The antibody Fv covered a mixed surface on a bacterial RNA-binding S4 domain-containing protein. Its heavy chain lay over an alanine-rich N-terminal loop and neighbouring strands, while its light chain met a helix and the loops beside it. All structures and binding effects were computed, so they are presumably reasonable estimates rather than measurements.

Target sequence: MSTAKPTAKATAAEKIEIRADPIELTQLLKFAGLFESGGEAKHAINNGAVTVNGAVETAARKKILHGDVISCAGQTLVVKSLSK

Starting design: VH: EVQLVESGGGLVQPGGSLRLSCAASGFTISEYIMHWVRQAPGKGLEWVAAILTLTGTTYYADSVKGRFTISADTSKNTAYLQMNSLRAEDTAVYYCSRPNSHGALAVWGQGTLVTVSS VL: DIQMTQSPSSLSASVGDRVTITCRASQDVIKFVAWYQQKPGKAPKLLIYSASNLQSGVPSRFSGSRSGTDFTLTISSLQPEDFATYYCQQYFPPPYTFGQGTKVEIK

Computed backbone of the complex, before any changes:
Amino acid sequence: MSTAKPTAKATAAEKIEIRADPIELTQLLKFAGLFESGGEAKHAINNGAVTVNGAVETAARKKILHGDVISCAGQTLVVKSLSK
Amino acid sequence: EVQLVESGGGLVQPGGSLRLSCAASGFTISEYIMHWVRQAPGKGLEWVAAILTLTGTTYYADSVKGRFTISADTSKNTAYLQMNSLRAEDTAVYYCSRPNSHGALAVWGQGTLVTVSS
Amino acid sequence: DIQMTQSPSSLSASVGDRVTITCRASQDVIKFVAWYQQKPGKAPKLLIYSASNLQSGVPSRFSGSRSGTDFTLTISSLQPEDFATYYCQQYFPPPYTFGQGTKVEIK
Repeated sequence: MSTAKPTAKATAAEKIEIRADPIELTQLLKFAGLFESGGEAKHAINNGAVTVNGAVETAARKKILHGDVISCAGQTLVVKSLSK
Repeated sequence: EVQLVESGGGLVQPGGSLRLSCAASGFTISEYIMHWVRQAPGKGLEWVAAILTLTGTTYYADSVKGRFTISADTSKNTAYLQMNSLRAEDTAVYYCSRPNSHGALAVWGQGTLVTVSS
Repeated sequence: DIQMTQSPSSLSASVGDRVTITCRASQDVIKFVAWYQQKPGKAPKLLIYSASNLQSGVPSRFSGSRSGTDFTLTISSLQPEDFATYYCQQYFPPPYTFGQGTKVEIK
């Protein structure tokens, strides 16, 4: 069974591995462990607390691709798709 | 091992300029959000600025917008704070800081003092 | 901007006392509150992150909790080395604002 898991290298920008892109922004944020629920993740996105590639993103279902850089709550995630 | 060292503080007249440096060792700044936090004598902590070094995105406190510029030079593993149009109320110890993996400020330099006085 | 209102501004306590410091966010910050300790002449030291997680190397007498927008730092049994000023900080959206601080004086 293949699962997308956060990398063990938490001292730098966290590289978050997903099975395949695209993934919706809310699901990515939950998977990365920033939020316990989709509702919390959506709240963060709607309040402008999340950036994608340096720009504030307010669309909870924004499609996230390999190489995208996400920031939220003082953290940076770099998305890596295992299918790419 | 992980260390931040601020430099460039000093005495400057109102309206003057000063550039602070934050030299990092034991890690590379390119994948971190780097922060500046200041503390006026006898006062509390005030967050000043941050840079998401990977994308170049910057954030500023309202008190410094338009006057201060945060930047990073990854080849020198150093963050900077360019301070222009300095005012007396900018007098403070300036710390740079780096977050832990959860976004809270875990690594701090020793601070550098900026005094703005005629 | 989100204000972090910290109380009390100062307190005095004896070694062994349970000390509680509170911080209220003016808006929802979810769990993204940190607590810092600062001793005179030194840089701040991170104690608690994500409202309740103990930073590595911090004694277990320190703990944090959240109820909505109310956040609490607790020192279960105050020690002489806990004389310091304590700050909360929200880091949910920028600007990443600090509380005004709480000075803890030990008798």

Numbering is sequential along each chain, and the starting design served as the first lead.

## Design 1

In terms of predicted binding, heavy E31D with L52E was neither a gain nor a loss. In CDR-H1, the shorter Asp31 kept the backbone hydrogen bond with target Ala13 but stopped packing on Ala12. In CDR-H2, Glu52 traded leucine's packing on target Thr76 for a hydrogen bond to Ser71. Neither mutation was retained.

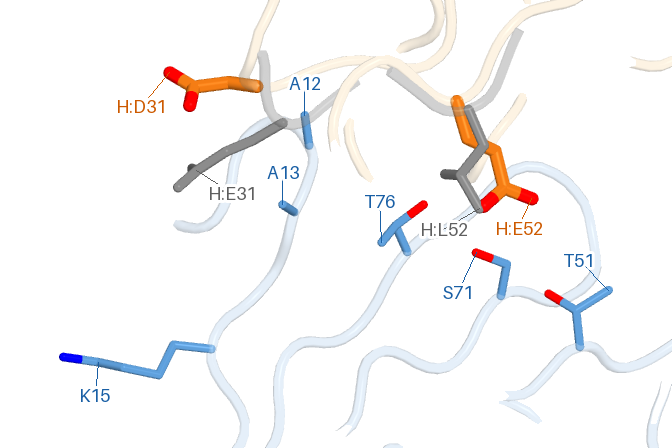
Heavy E31D and L52E near target Ala12, Ala13, Ser71 and Thr76, with old side chains gray, new ones orange and target residues blue. Throughout, dashed lines are the polar contacts of just the one model drawn; the text follows the consensus of the predictions, so the two can differ.

## Design 2

Heavy L54I with S101Q left predicted binding essentially unaffected. Ile54 settled against target Val69, which leucine had only grazed, while Gln101 in CDR-H3 gave up serine's packing on target Ala10. These small changes may have offset each other, and the lead stood.

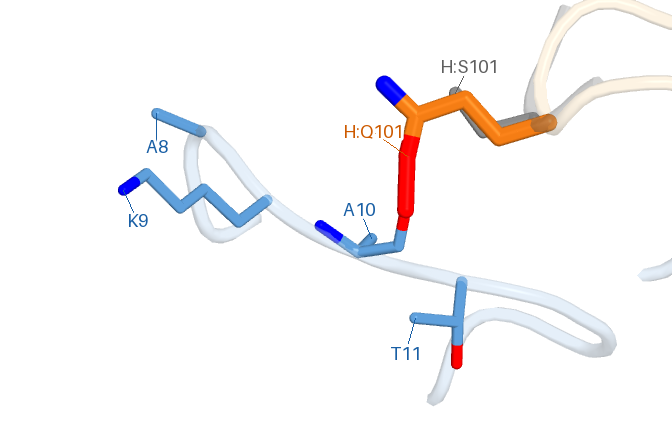
Heavy S101Q beside target Ala8, Lys9, Ala10 and Thr11.

## Design 3

Applied to the current lead, light K31H was predicted to disfavor binding and was dropped. Lys31 in CDR-L1 had brushed target Gly33 and Leu34, whereas histidine brushed only Leu34. Such faint contacts did not explain the loss, although lysine's reach or charge may have mattered.

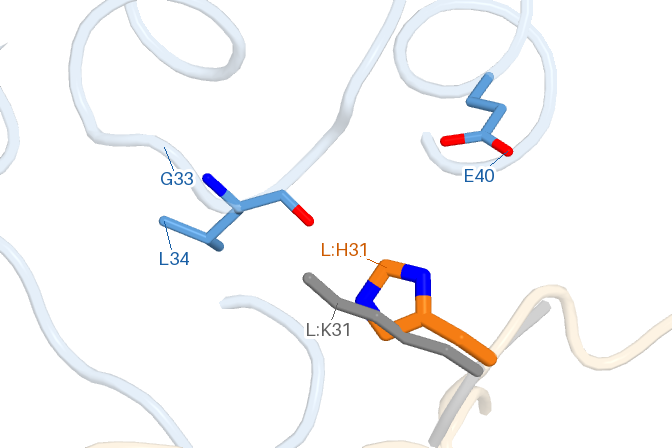
Light K31H near target Gly33, Leu34 and Glu40.

## Design 4

The computed effect of heavy Y59I and G103T with light D28H and F32I was strongly negative. The variant could not be placed reliably and was discarded. Light Asp28 had hydrogen-bonded to target His43, and light Phe32 had rested on target Phe35 and Ala73, while both heavy positions made only glancing contacts. Losing the aromatic ring was one plausible cause among several.

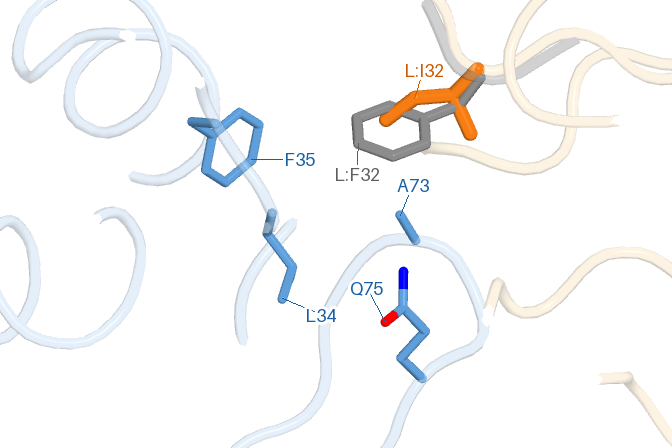
Light F32I, overlaid on the earlier pose, with target Leu34, Phe35, Ala73 and Gln75.

## Design 5

For modelled binding, light I30Y was an improvement, and it became the current lead. Tyrosine preserved isoleucine's packing on target Phe35 and Glu40 and formed a hydrogen bond to His43. A ring with a polar tip probably suited this partly polar helix edge. Light Phe32 also gained packing on target Leu34, although heavy Leu52 lost target Thr76 and light Phe92 lost target His43.

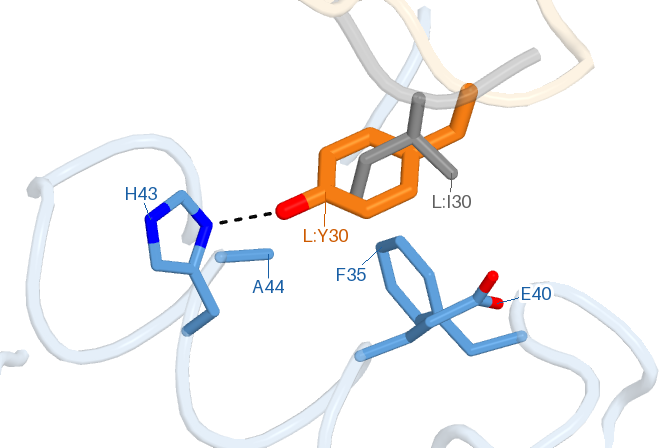
Light I30Y with target Phe35, Glu40, His43 and Ala44.

## Design 6

Heavy T55L with G103H gave much poorer predicted binding, with no dependable pose, and was rejected. Thr55 had fitted against target Asn53, Gly54 and Val69, and Gly103 in CDR-H3 had skirted target Ala73, Gly74 and Gln75. Either site may have lacked room for a larger side chain.

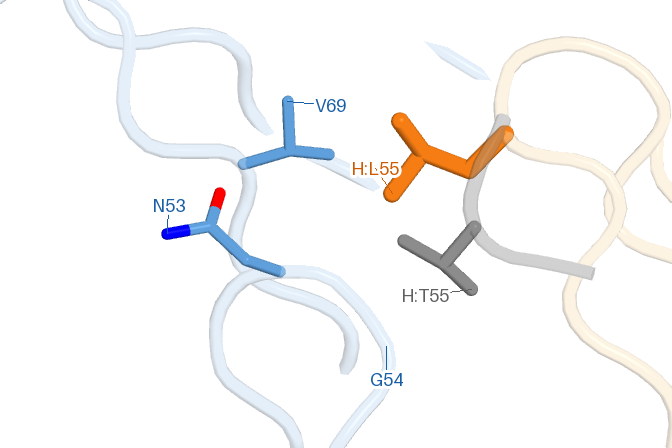
Heavy T55L near target Asn53, Gly54 and Val69.

## Design 7

Introduced together, heavy Y32N, L54D, P99K and S101L strongly disfavored modelled binding and were abandoned. Asp54 lost leucine's packing on target Val69, while Asn32 and Leu101 only skimmed the N-terminal loop. Heavy Lys99 did pack on target Gly74 and Gln75, and heavy Arg98 reached target Thr11. Placing charge beside a valine or removing proline's rigidity from CDR-H3 may have outweighed these gains.

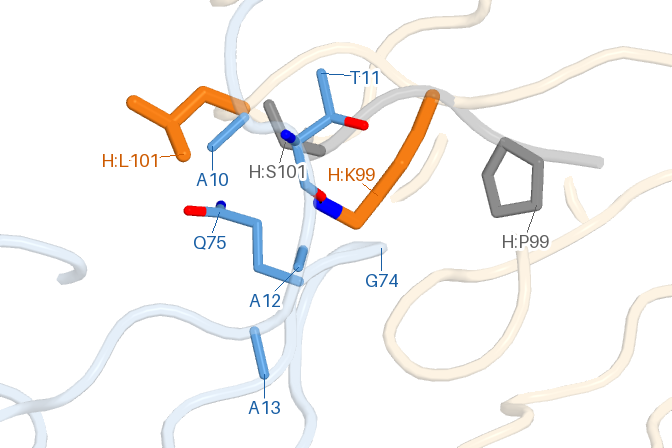
Heavy S101L and P99K with target Ala10 to Ala13, Gly74 and Gln75.

## Design 8

The predicted effect of heavy Y32H with light P93L was positive, and both were carried forward. Neither old residue had held a stable contact in the current lead. Heavy His32 hydrogen-bonded to the backbone of target Thr11 and packed on Thr11 and Ala12, and neighbouring heavy Glu31 gained packing on target Ala13. In CDR-L3, Leu93 covered target Ala49. A compact polar ring plausibly suited exposed backbone, as leucine suited an alanine methyl group, but their contributions were not separated.

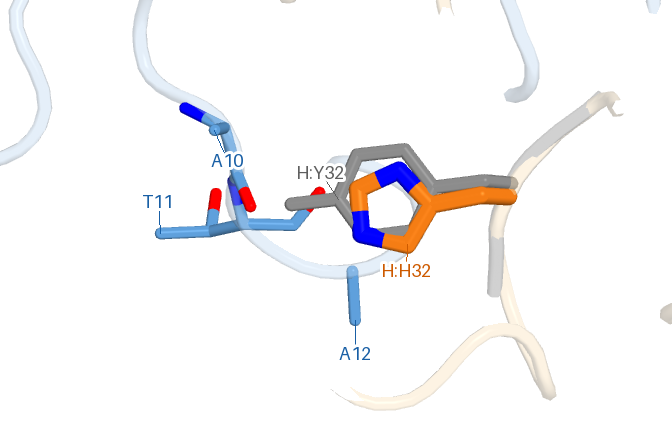
Heavy Y32H with target Ala10, Thr11 and Ala12, the old binder overlaid on the new pose.

## Design 9

In predicted binding, heavy Y59G and S101N with light L93S and Y96N was a large step backward and was not kept. Light Ser93 scarcely reached target Ala49, both tyrosine positions lost their faint contacts, and heavy Glu31 stopped packing on target Ala13. Heavy Asn101 did gain packing on target Thr11. Removing so much side-chain bulk may also have weakened support for the binding loops.

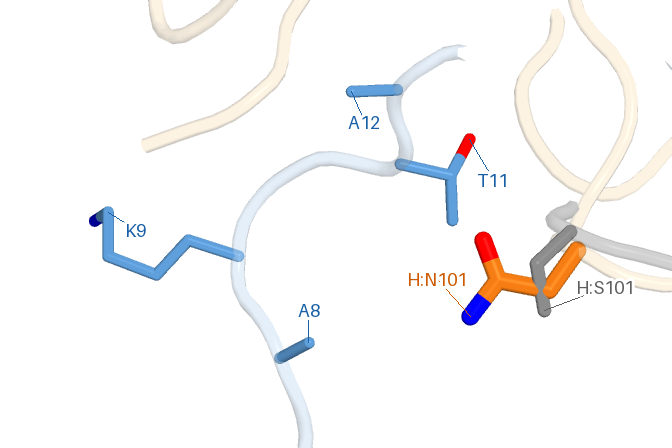
Heavy S101N beside target Ala8, Lys9, Thr11 and Ala12.

## Design 10

Heavy T55R with light Y91F produced poorer computed binding, leaving the lead unchanged. Heavy Arg55 hydrogen-bonded to and packed on target Asn53 but abandoned Val69. Light Phe91 grazed target Ala73 and Gly74 just as tyrosine had. The lost valine contact was the more visible explanation, though neither mutation was tested alone.

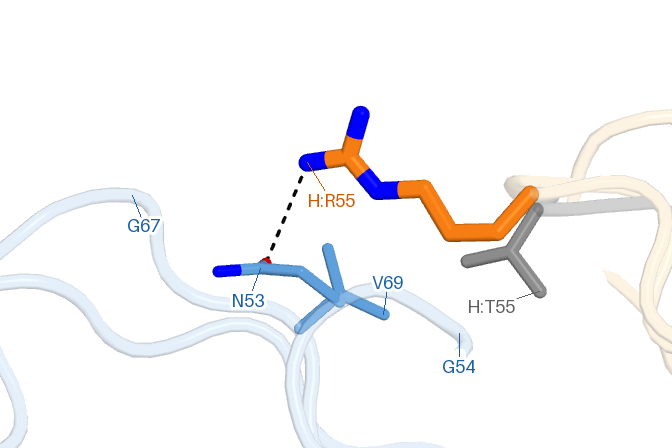
Heavy T55R with target Asn53, Gly54 and Val69.

## Design 11

Applied to the current lead, heavy Y59F with light F32D, S56Y and F92L was predicted to disfavor binding severely. No convincing complex emerged, and the set was dropped. Light Phe32 had covered target Leu34, Phe35 and Ala73, and light Phe92 had covered target Phe35, Ala44 and Ala49; the other two positions had little or no contact. A carboxylate and a smaller leucine probably matched this nonpolar patch poorly.

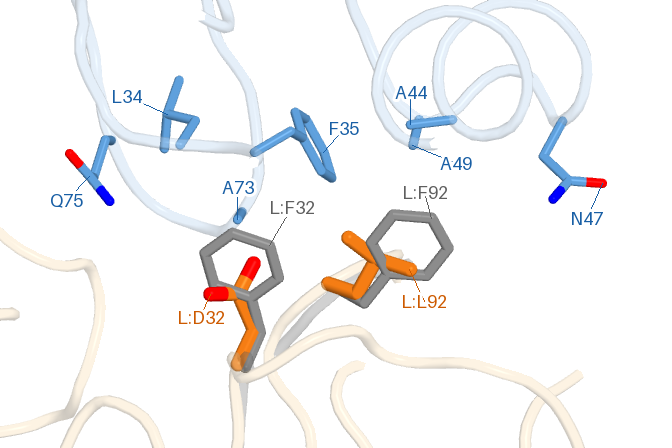
Light F32D and F92L, overlaid on the earlier pose, with target Leu34, Phe35, Ala44, Ala49 and Ala73.

## Design 12

The modelled effect of heavy G26D, F27Y and E31L with light Y30R was strongly negative, so none was retained. Light Arg30 formed a salt bridge with target Glu40 but lost Phe35 and His43. Heavy Leu31 lost its hold on target Ala12 and Ala13, backbone hydrogen bond included, while heavy positions 26 and 27 stayed out of steady contact. Neither the salt bridge nor new packing by heavy His32 and light Tyr91 apparently compensated.

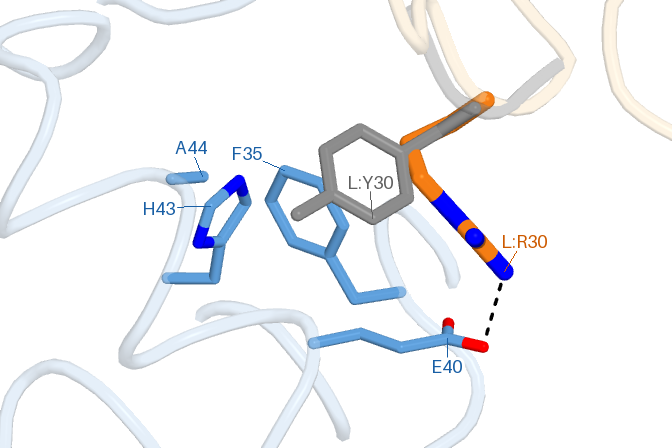
Light Y30R with target Phe35, Glu40, His43 and Ala44.

## Design 13

In terms of predicted binding, heavy E31D, L52F and R98D with light L93M improved on the current lead and replaced it. Heavy Asp31 kept glutamate's contacts and added a hydrogen bond to the backbone of target Ala13. Heavy Asp98, unlike the disengaged arginine, packed on target Ala10 and hydrogen-bonded to the Thr11 backbone. Heavy Pro99 and Ser101 also bonded to that threonine through their backbones, and heavy Phe27 packed on target Ala10.

Heavy Phe52 and light Met93 preserved packing on target Ser71 and Ala49, respectively. Short carboxylates readily accept hydrogen bonds from backbone amides, so firmer anchoring of the N-terminal loop plausibly explained the gain, though no single mutation could be credited.

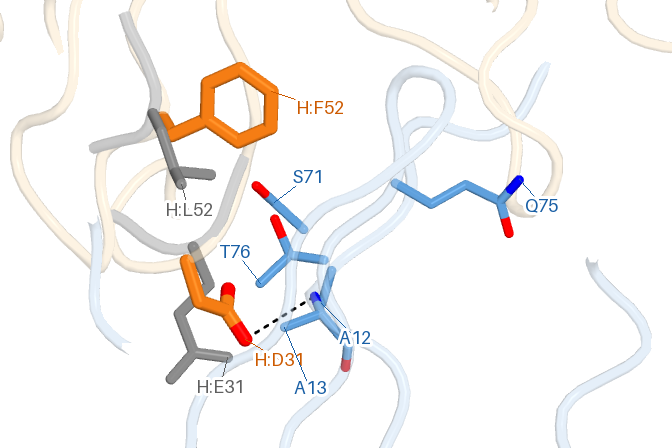
Heavy E31D and L52F with target Ala12, Ala13, Ser71 and Thr76.

## Design 14

Heavy F52D resulted in poorer predicted binding and was rejected. Aspartate replaced packing on target Ser71 with hydrogen bonds to Ser71 and Thr76. However, heavy Asp31, His32 and Pro99 each lost a hydrogen bond to the target's N-terminal loop. Because glutamate had been tolerated here in design 1, a shift in fit caused by the shorter side chain seemed likelier than a simple charge penalty.

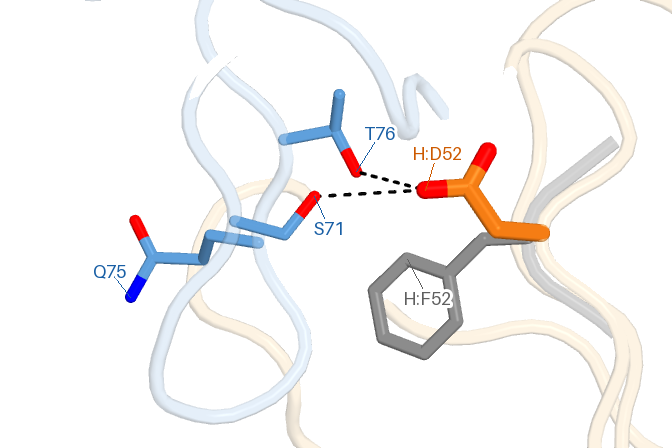
Heavy F52D with target Ser71, Gln75 and Thr76.

## Design 15

Applied to the current lead, heavy S101I was computed to be binding-neutral and was not adopted. Isoleucine retained the packing and hydrogen bond with target Thr11 and additionally reached Glu14. That bond used the antibody's backbone, which probably explained why serine's hydroxyl was dispensable.

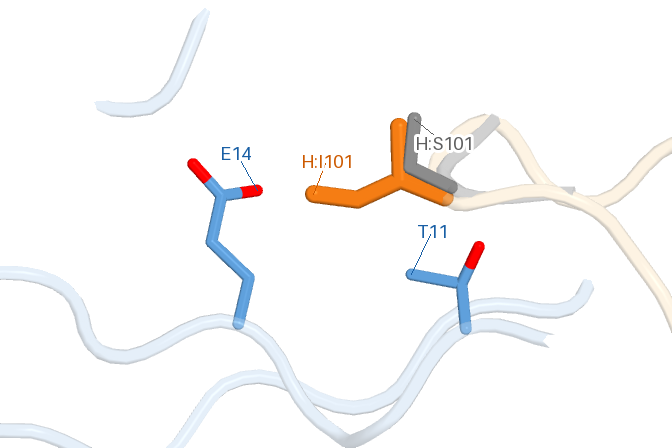
Heavy S101I with target Thr11 and Glu14.

## Design 16

The predicted effect of light Y91I was neutral, and the lead stood. Both side chains only brushed target Ala73 and Gly74, suggesting that the ring contributed little. Heavy His32 lost its hydrogen bond to the backbone of target Ala12 without evident cost.

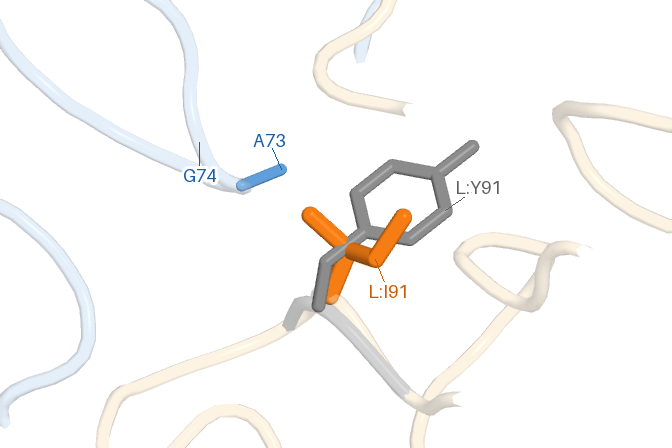
Light Y91I beside target Ala73 and Gly74.

## The final lead

Design 13 was the best overall and was predicted to bind far better than the start, with a confidently modelled interface. It carried heavy E31D, Y32H, L52F and R98D with light I30Y and, by way of leucine, P93M.

Final sequence: VH: EVQLVESGGGLVQPGGSLRLSCAASGFTISDHIMHWVRQAPGKGLEWVAAIFTLTGTTYYADSVKGRFTISADTSKNTAYLQMNSLRAEDTAVYYCSDPNSHGALAVWGQGTLVTVSS VL: DIQMTQSPSSLSASVGDRVTITCRASQDVYKFVAWYQQKPGKAPKLLIYSASNLQSGVPSRFSGSRSGTDFTLTISSLQPEDFATYYCQQYFMPPYTFGQGTKVEIK

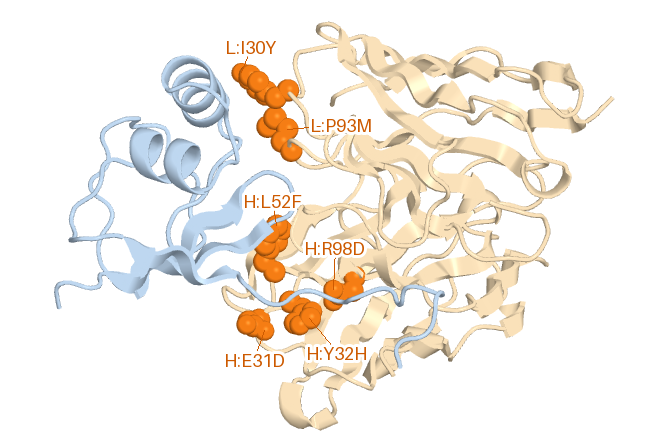
The whole final complex, with the target pale blue, the binder pale orange and side chains that differ from the start shown as orange spheres.

The predictions favored gripping the backbone of target Ala10 to Ala13 with compact polar side chains: heavy Asp31, His32 and Asp98, supported by backbone bonds from heavy positions 99 and 101. On the strands, they favored packing by heavy Phe52 on target Ser71 and by heavy Leu54 and Thr55 on target Val69. The patch of target Leu34, Phe35, Ala44 and Ala49 suited aromatics at light positions 30, 32 and 92, with leucine or methionine at 93. Tyrosine at light 30 was the only isolated gain, although its bond to target His43 did not persist in the final model. Heavy 101 and light 91 tolerated substitution.

The predictions argued against aspartate at heavy 52 and histidine at light 31. Less certainly, since these mutations came in groups, they argued against enlarging heavy Thr55 or Gly103 and against replacing the light-chain aromatics over target Phe35. New hydrogen bonds or salt bridges brought no predicted gain when they displaced established packing.